Researcher: The target is a bacterial protein containing a response regulatory domain. Its site is a mostly helical patch of phenylalanines and methionines, bordered by acidic residues and a loop.

The target sequence is: MSKKILIVEDEQEFFFFYEMMLEDTDYTIVHALDGKQALEMIETEKPDLIILDLLLDKLPGDEFLKQLKSSPPYKDIPVIVASSFSPHSNKTIFEIDPDVSYLEKPFTQERLMEVIKRKIE

The starting minibinder, of 88 residues, is: SRDERAYERFLRVMKKLLKRAEASETEAEYLRTKRQVEAAMAEALERIKEPKVRRSLVRLIELFKDWMVVASAEGRAKTRRRRAATGR

This is the structural model for those sequences.
Amino acid sequence: MSKKILIVEDEQEFFFFYEMMLEDTDYTIVHALDGKQALEMIETEKPDLIILDLLLDKLPGDEFLKQLKSSPPYKDIPVIVASSFSPHSNKTIFEIDPDVSYLEKPFTQERLMEVIKRKIE
Amino acid sequence: SRDERAYERFLRVMKKLLKRAEASETEAEYLRTKRQVEAAMAEALERIKEPKVRRSLVRLIELFKDWMVVASAEGRAKTRRRRAATGR
């Protein structure tokens, strides 16, 4: 059964890059436009990995991460945070989820695949 | 609309070109693809006029340009590593 990746990204244009980069893989991709939709989709889709943008309009990404990690059914889902800011600008996410991986935008397909494989393989 | 269809065609062309750019094994191959990307962007900017579609186009072009900078730097690093590994 293929692995399912939930991408939480409010910018459709950037989601296009995820689709492009992951097109030739066996991964199943599901897309949430904000943190609230993502929380609903986690239950129905049961993703194996979440790629999370921190700059979300409705529910900020760090608040989403807090809610995810405080929910026992979901707290163990691996998370990649993707952000235009350096990890030093977002140190609190590592306090919320010490196992989170950080992917600084912009990134290549090679880099994305390296991080994904590390988290779910 | 006509501009929405042109935008969708632009996306399909860019997808193919970006995959080719990431698969490039030489700087010359990468630069040739980069020129094609820039030409596709220029053509889309000339054709697409509807304000909503144009906003998406401009934003997407910004993202592609950021990506090309990272891909260019990564391509040059790969070439240096291959030359060092083979003693060239």

Modeller: All structures and binding effects here are computed, with nothing measured experimentally.

Researcher: Binder K15 touches target F16 and M20 and pairs with E23, while binder R59 touches target E13 and pairs with E11. How does K15N/R59H affect recognition?

Modeller: Predicted recognition suffers greatly, so the start remains the working design. No reliable pose emerges. Losing the salt bridges may explain it, though neither change is isolated.

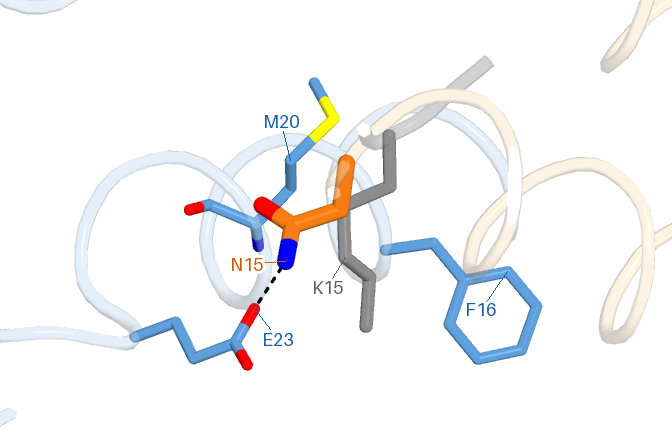
K15N beside target F16, M20 and E23, with the old side chain gray, the new orange and the target's residues blue. Dashes in these pictures mark polar contacts in a single prediction; the text follows the consensus of the predictions, so the two can differ.

Researcher: Neither A73 nor R83 in the binder steadily contacts the target. A73P/R83A would impair recognition. True?

Modeller: Not true; predicted recognition improves greatly, and both changes are kept. A83 grazes target R111 and E114. Binder W67 gains target P106 and F107, and binder L18 gains target F17, although binder E74 loses target T108. Helix 4 may settle differently, but the credit cannot be divided.

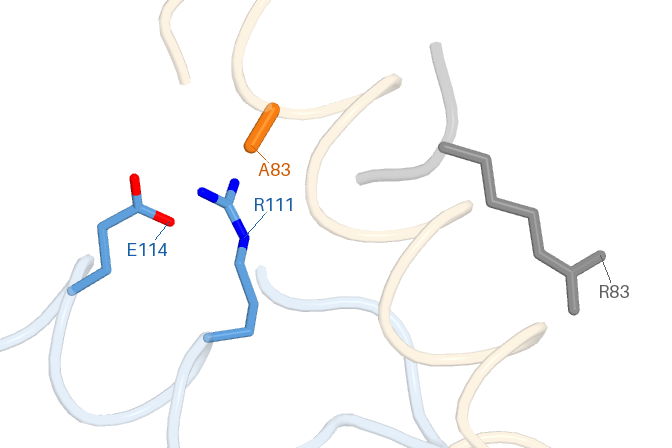
R83A near target R111 and E114, with the old binder laid onto the new pose.

Researcher: Binder E22 lies against target T108 and Q109, hydrogen bonding to the backbone of Q109 and E110. True or false: E22L costs binding.

Modeller: True, predicted binding falls. Leucine only brushes target Q109, and its inability to accept hydrogen bonds is the likely cause.

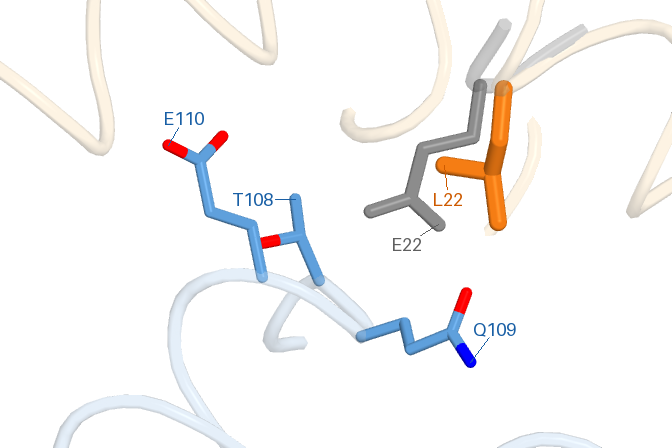
E22L beside target T108, Q109 and E110.

Researcher: E22 keeps those backbone bonds, then, and binder V70 rests on target P106, F107 and T108. What does E22N/V70N do?

Modeller: Modelled recognition suffers badly, with no dependable pose. Asparagine may be too short at 22 and too polar at 70.

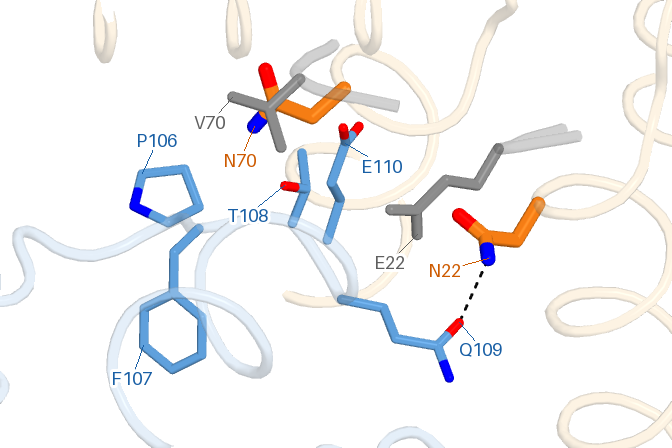
V70N and E22N along target P106 to E110.

Researcher: Binder R59 touches target E11 and E13, forming a salt bridge with E11. R59M would impair recognition. True?

Modeller: True, in the prediction. Methionine still touches both glutamates but forms no salt bridge, suggesting that the charge matters.

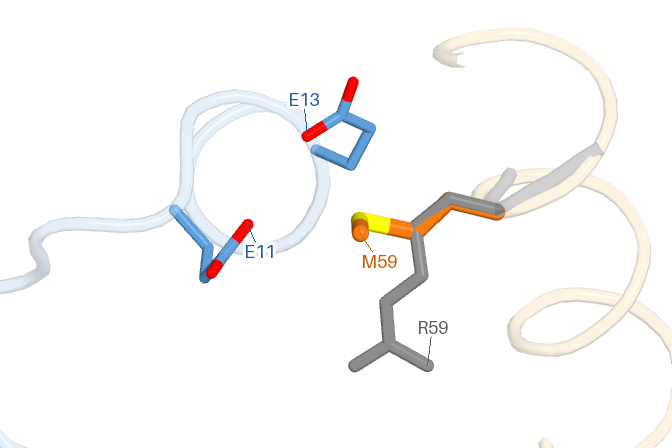
R59M beside target E11 and E13.

Researcher: Binder L63 sits against target E13, F14 and F17, and binder V70 against the target's P106 loop. Does L63V/V70A cost binding?

Modeller: Yes, the predicted loss is large, and no trustworthy pose remains. Both side chains shrink, probably leaving hydrophobic surface uncovered.

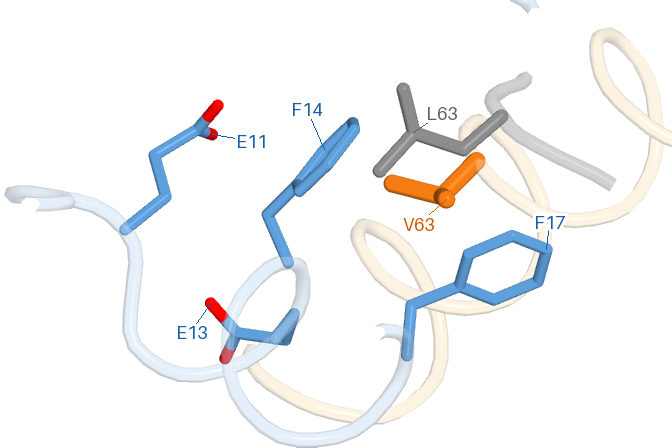
L63V beside target E13, F14 and F17.

Researcher: Binder L11 leans on target F16. How does L11K affect recognition?

Modeller: Predicted recognition improves, and K11 joins the working design. It still lies on target F16, while binder F64 gains target M20 and binder W67 loses target M21. Lysine's hydrocarbon stem can cover a ring, and its charge may suit this acidic target.

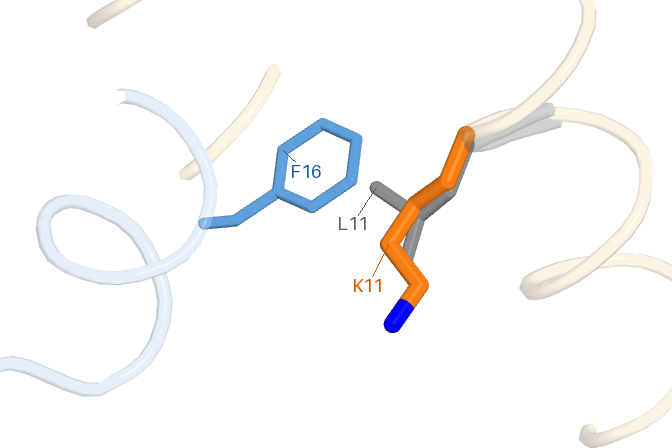
L11K beside target F16.

Researcher: Binder E22 now touches target T108 and bonds to the backbone of Q109. E22H would impair recognition. True?

Modeller: True, computed recognition is poorer. Histidine keeps the T108 contact without the backbone bond, again suggesting that glutamate's hydrogen bonding matters.

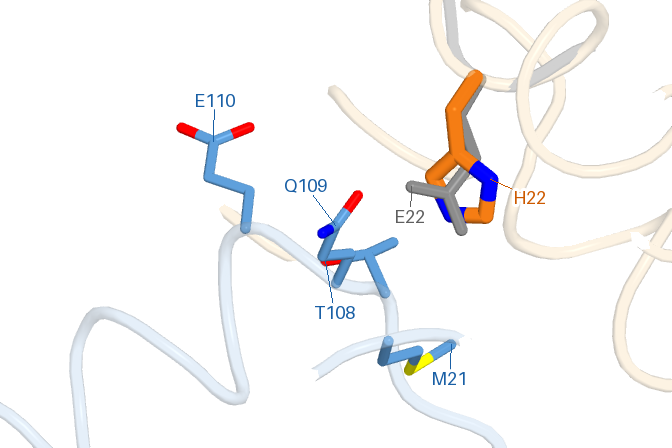
E22H with target M21, T108, Q109 and E110.

Researcher: True or false: K11G, replacing the lysine on target F16, costs binding.

Modeller: True, much of the predicted binding goes. Glycine scarcely reaches F16, which apparently needs the cover that leucine or lysine provides.

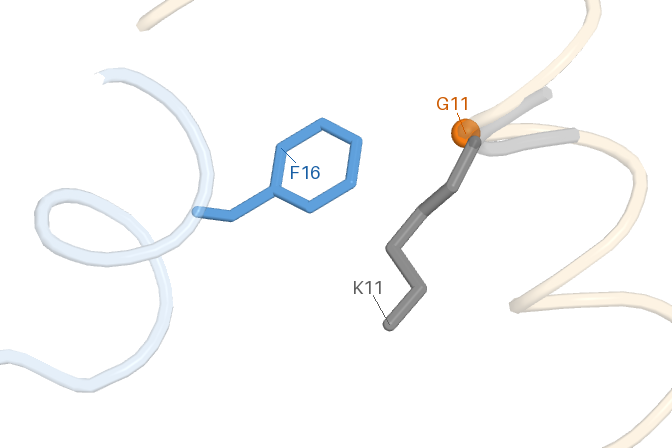
K11G beside target F16.

Researcher: Binder F64 contacts target F16, F17 and M20, and binder R80 pairs with target E110. What is the effect of F64W/R80K?

Modeller: Predicted recognition suffers greatly. K80 preserves the salt bridge, whereas W64 only skims target F17. That suggests the larger ring fits poorly, although this round does not separate the changes.

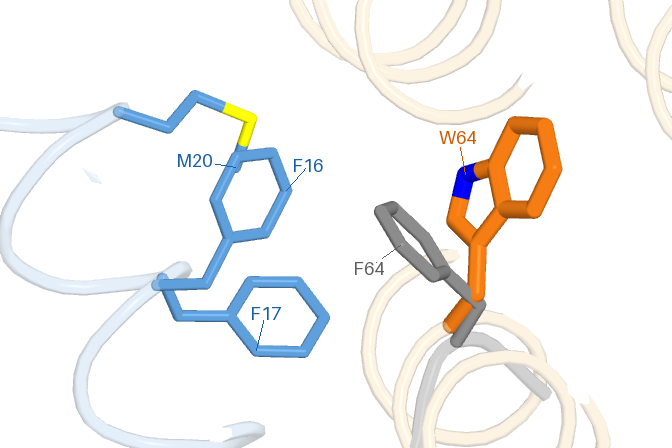
F64W beside target F16, F17 and M20.

Researcher: Binder L63 still meets target E13, F14 and F17, and binder V70 the target's P106 loop. L63V/V70H would impair recognition. True?

Modeller: True, severely so in the prediction, with no credible pose. Valine may fall short and histidine may crowd the loop. L63V never appears alone, so its share is unknown.

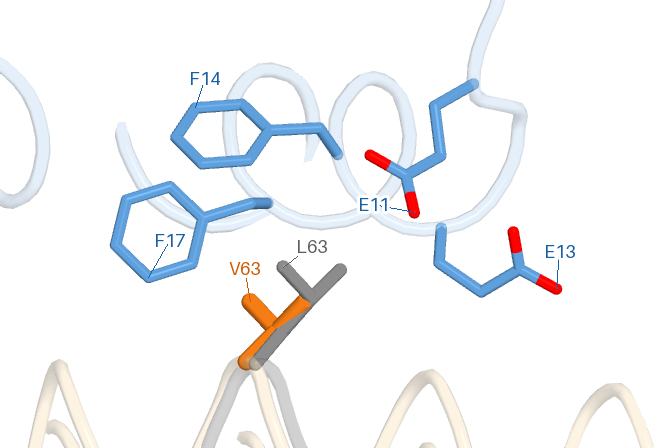
L63V with target E11, E13, F14 and F17.

Researcher: Binder L18 rests against target F17 and M20. True or false: L18G costs binding.

Modeller: False; predicted binding rises greatly, and G18 is carried forward. It hardly contacts target M20, but binder M14 and K15 now reach target F16, and K15 pairs with target E19. Some contacts go, including binder F64 with target M20. Removing bulk may let helix 1 sit better, outweighing glycine's usual cost in a helix.

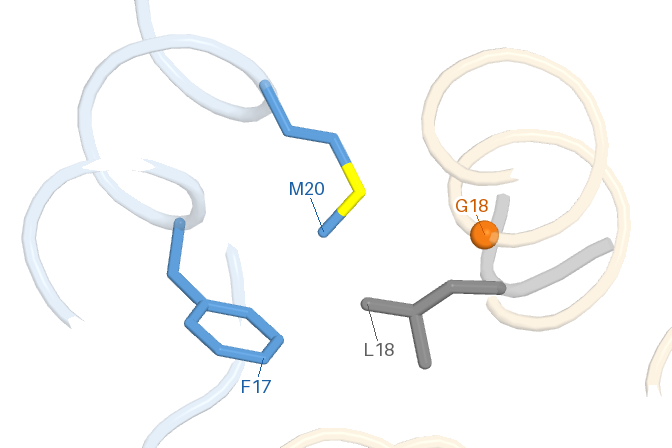
L18G beside target F17 and M20.

Researcher: Binder L60 covers target E13, F16 and F17, while binder R76 grazes target T108 and E110. How does L60A/R76L affect recognition?

Modeller: Modelled recognition suffers greatly. L76 settles on target T108, but A60 only brushes target E13, and binder M14 and K15 leave target F16. A gap over the phenylalanines is a plausible cause.

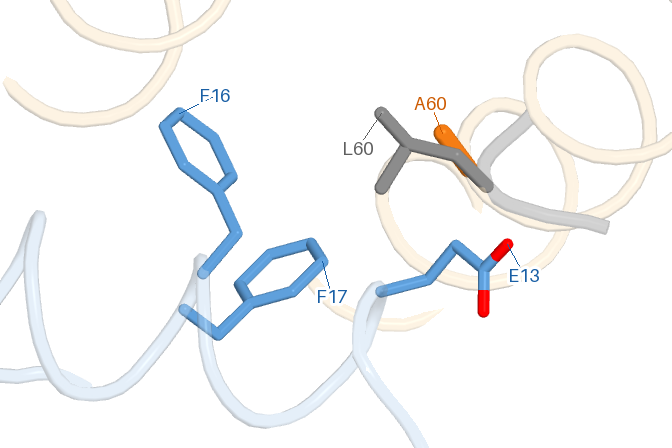
L60A beside target E13, F16 and F17.

Researcher: Binder F64 now touches target F16 and F17, and binder T79 touches target R111. F64I/T79E would impair recognition. True?

Modeller: Not true; predicted recognition stays about level, and the working design stands. I64 retains both phenylalanine contacts, while E79 keeps target R111 and adds hydrogen bonds to T108. The changes could be neutral or could offset each other.

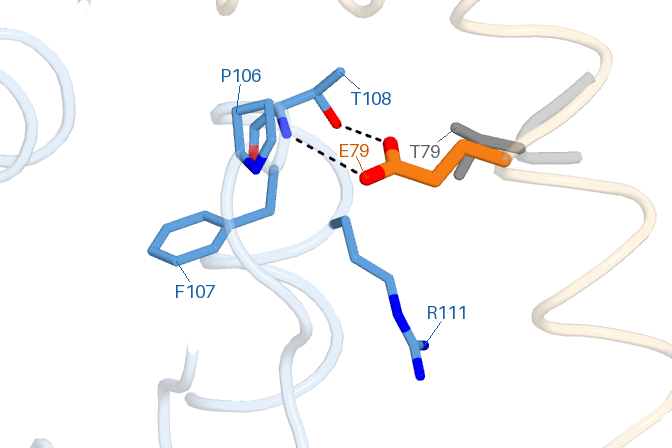
T79E with target P106, F107, T108 and R111.

Researcher: With binder L60 on target E13, F16 and F17, and binder R76 just reaching target T108 and E110, does L60Y/R76L cost binding?

Modeller: Yes, a large loss is predicted. Y60 keeps the phenylalanines and L76 meets target T108, but binder M14 and K15 again leave target F16. Tyrosine may be too bulky, though R76L could contribute in both rounds.

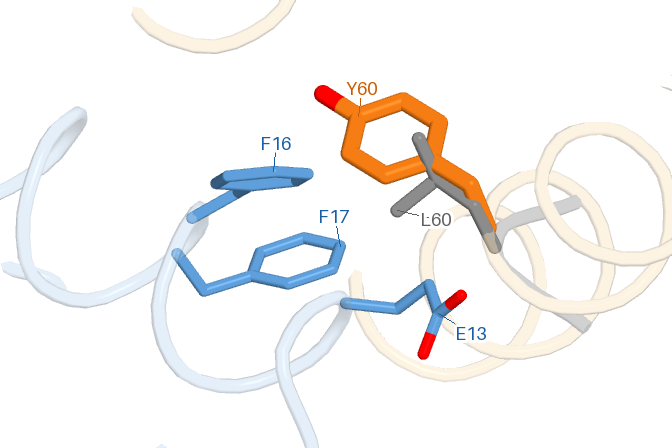
L60Y beside target E13, F16 and F17.

Researcher: Binder W67 contacts target F17, M20, M21 and P106 and hydrogen bonds to the backbone of F107. What does W67F do?

Modeller: Predicted recognition looks essentially the same, so W67 stays. Phenylalanine keeps target F17, M20 and M21, suggesting that this packing matters more than the hydrogen bond.

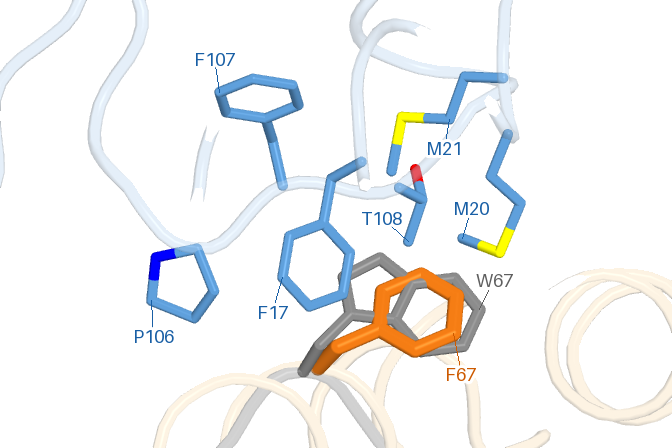
W67F among target F17, M20, M21, P106 and F107.

Researcher: F64K, replacing the ring on target F16 and F17, would impair recognition. True?

Modeller: True, predicted recognition drops sharply, and no pose is convincing. Burying a charge against those rings is probably costly.

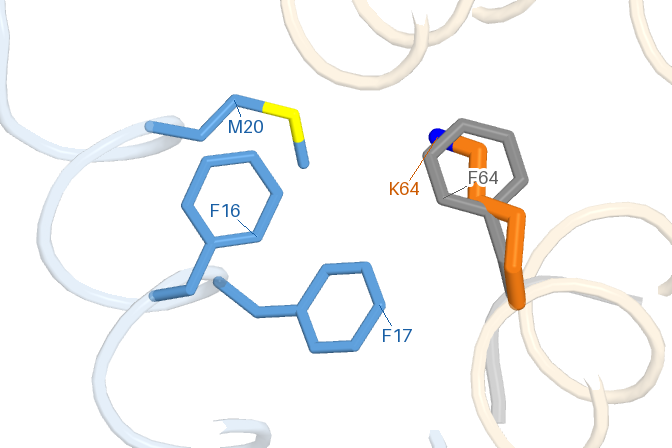
F64K beside target F16, F17 and M20.

Researcher: Binder A42, on helix 2, has no stable target contact. True or false: A42E costs binding.

Modeller: False; predicted binding is about the same, and the change is not kept. E42 makes no stable contact either, presumably because it lies outside the interface.

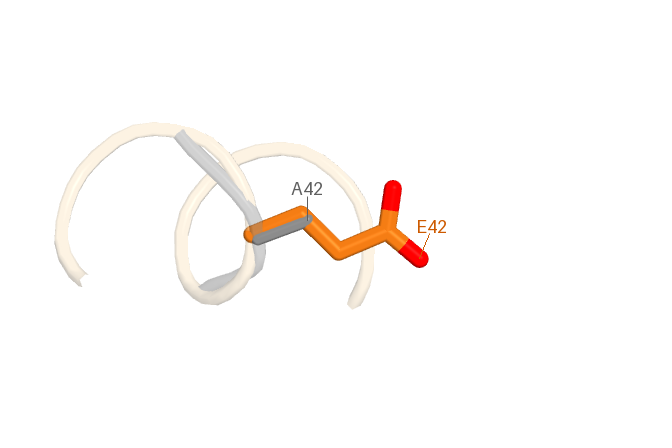
A42E, with no target residue close enough to draw.

Researcher: And how does W67Y affect recognition, given the tryptophan's contacts with target F17, M20, M21, P106 and the F107 backbone?

Modeller: Computed recognition is essentially unchanged, and W67 stays. Tyrosine keeps target F17, M20 and M21 without the backbone bond, so a smaller aromatic ring seems sufficient.

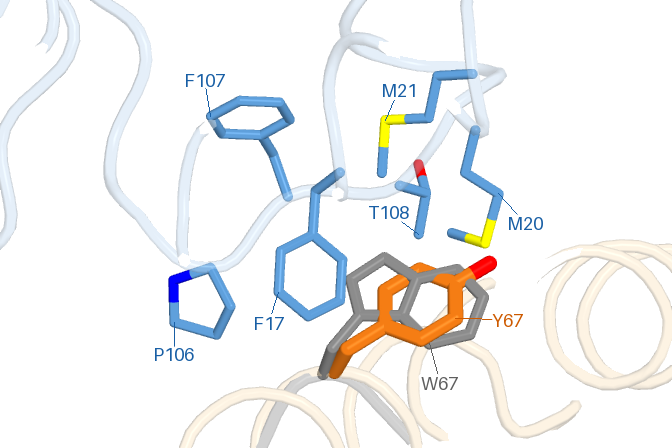
W67Y among target F17, M20, M21, P106 and F107.

Researcher: Which design is best overall?

Modeller: The one carrying L11K/L18G/A73P/R83A, predicted to bind far better than the start, with a confidently modelled interface.

Its sequence is: SRDERAYERFKRVMKKLGKRAEASETEAEYLRTKRQVEAAMAEALERIKEPKVRRSLVRLIELFKDWMVVASPEGRAKTRRRAAATGR

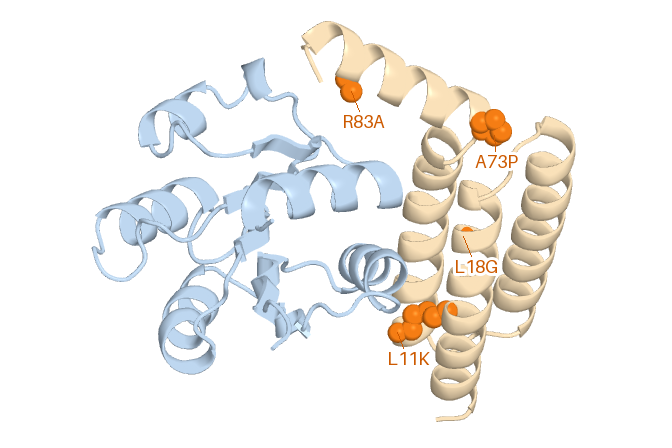
The final complex, with the target pale blue, the binder pale orange and side chains that differ from the start as orange spheres.

Researcher: What does this target want from a binder?

Modeller: The predictions favor a hydrophobic face on binder helix 3, covering the target's phenylalanines, methionines and P106 loop. That means leucines at 60 and 63, phenylalanine or perhaps isoleucine at 64, an aromatic ring at 67 and valine at 70, though the evidence for 60, 63 and 70 comes from paired changes.

Around that face, they favor lysine at 11 over target F16, glycine over leucine at 18, and glutamate at 22 for the target backbone near Q109. Positive side chains at binder 15, 19 and 59 meet the acidic rim, and P73 with A83 is favored as a pair. They argue against putting a charge at 64, shrinking the central leucines, stripping the side chain from 11, or giving up the rim's salt bridges and the hydrogen bonding at 22.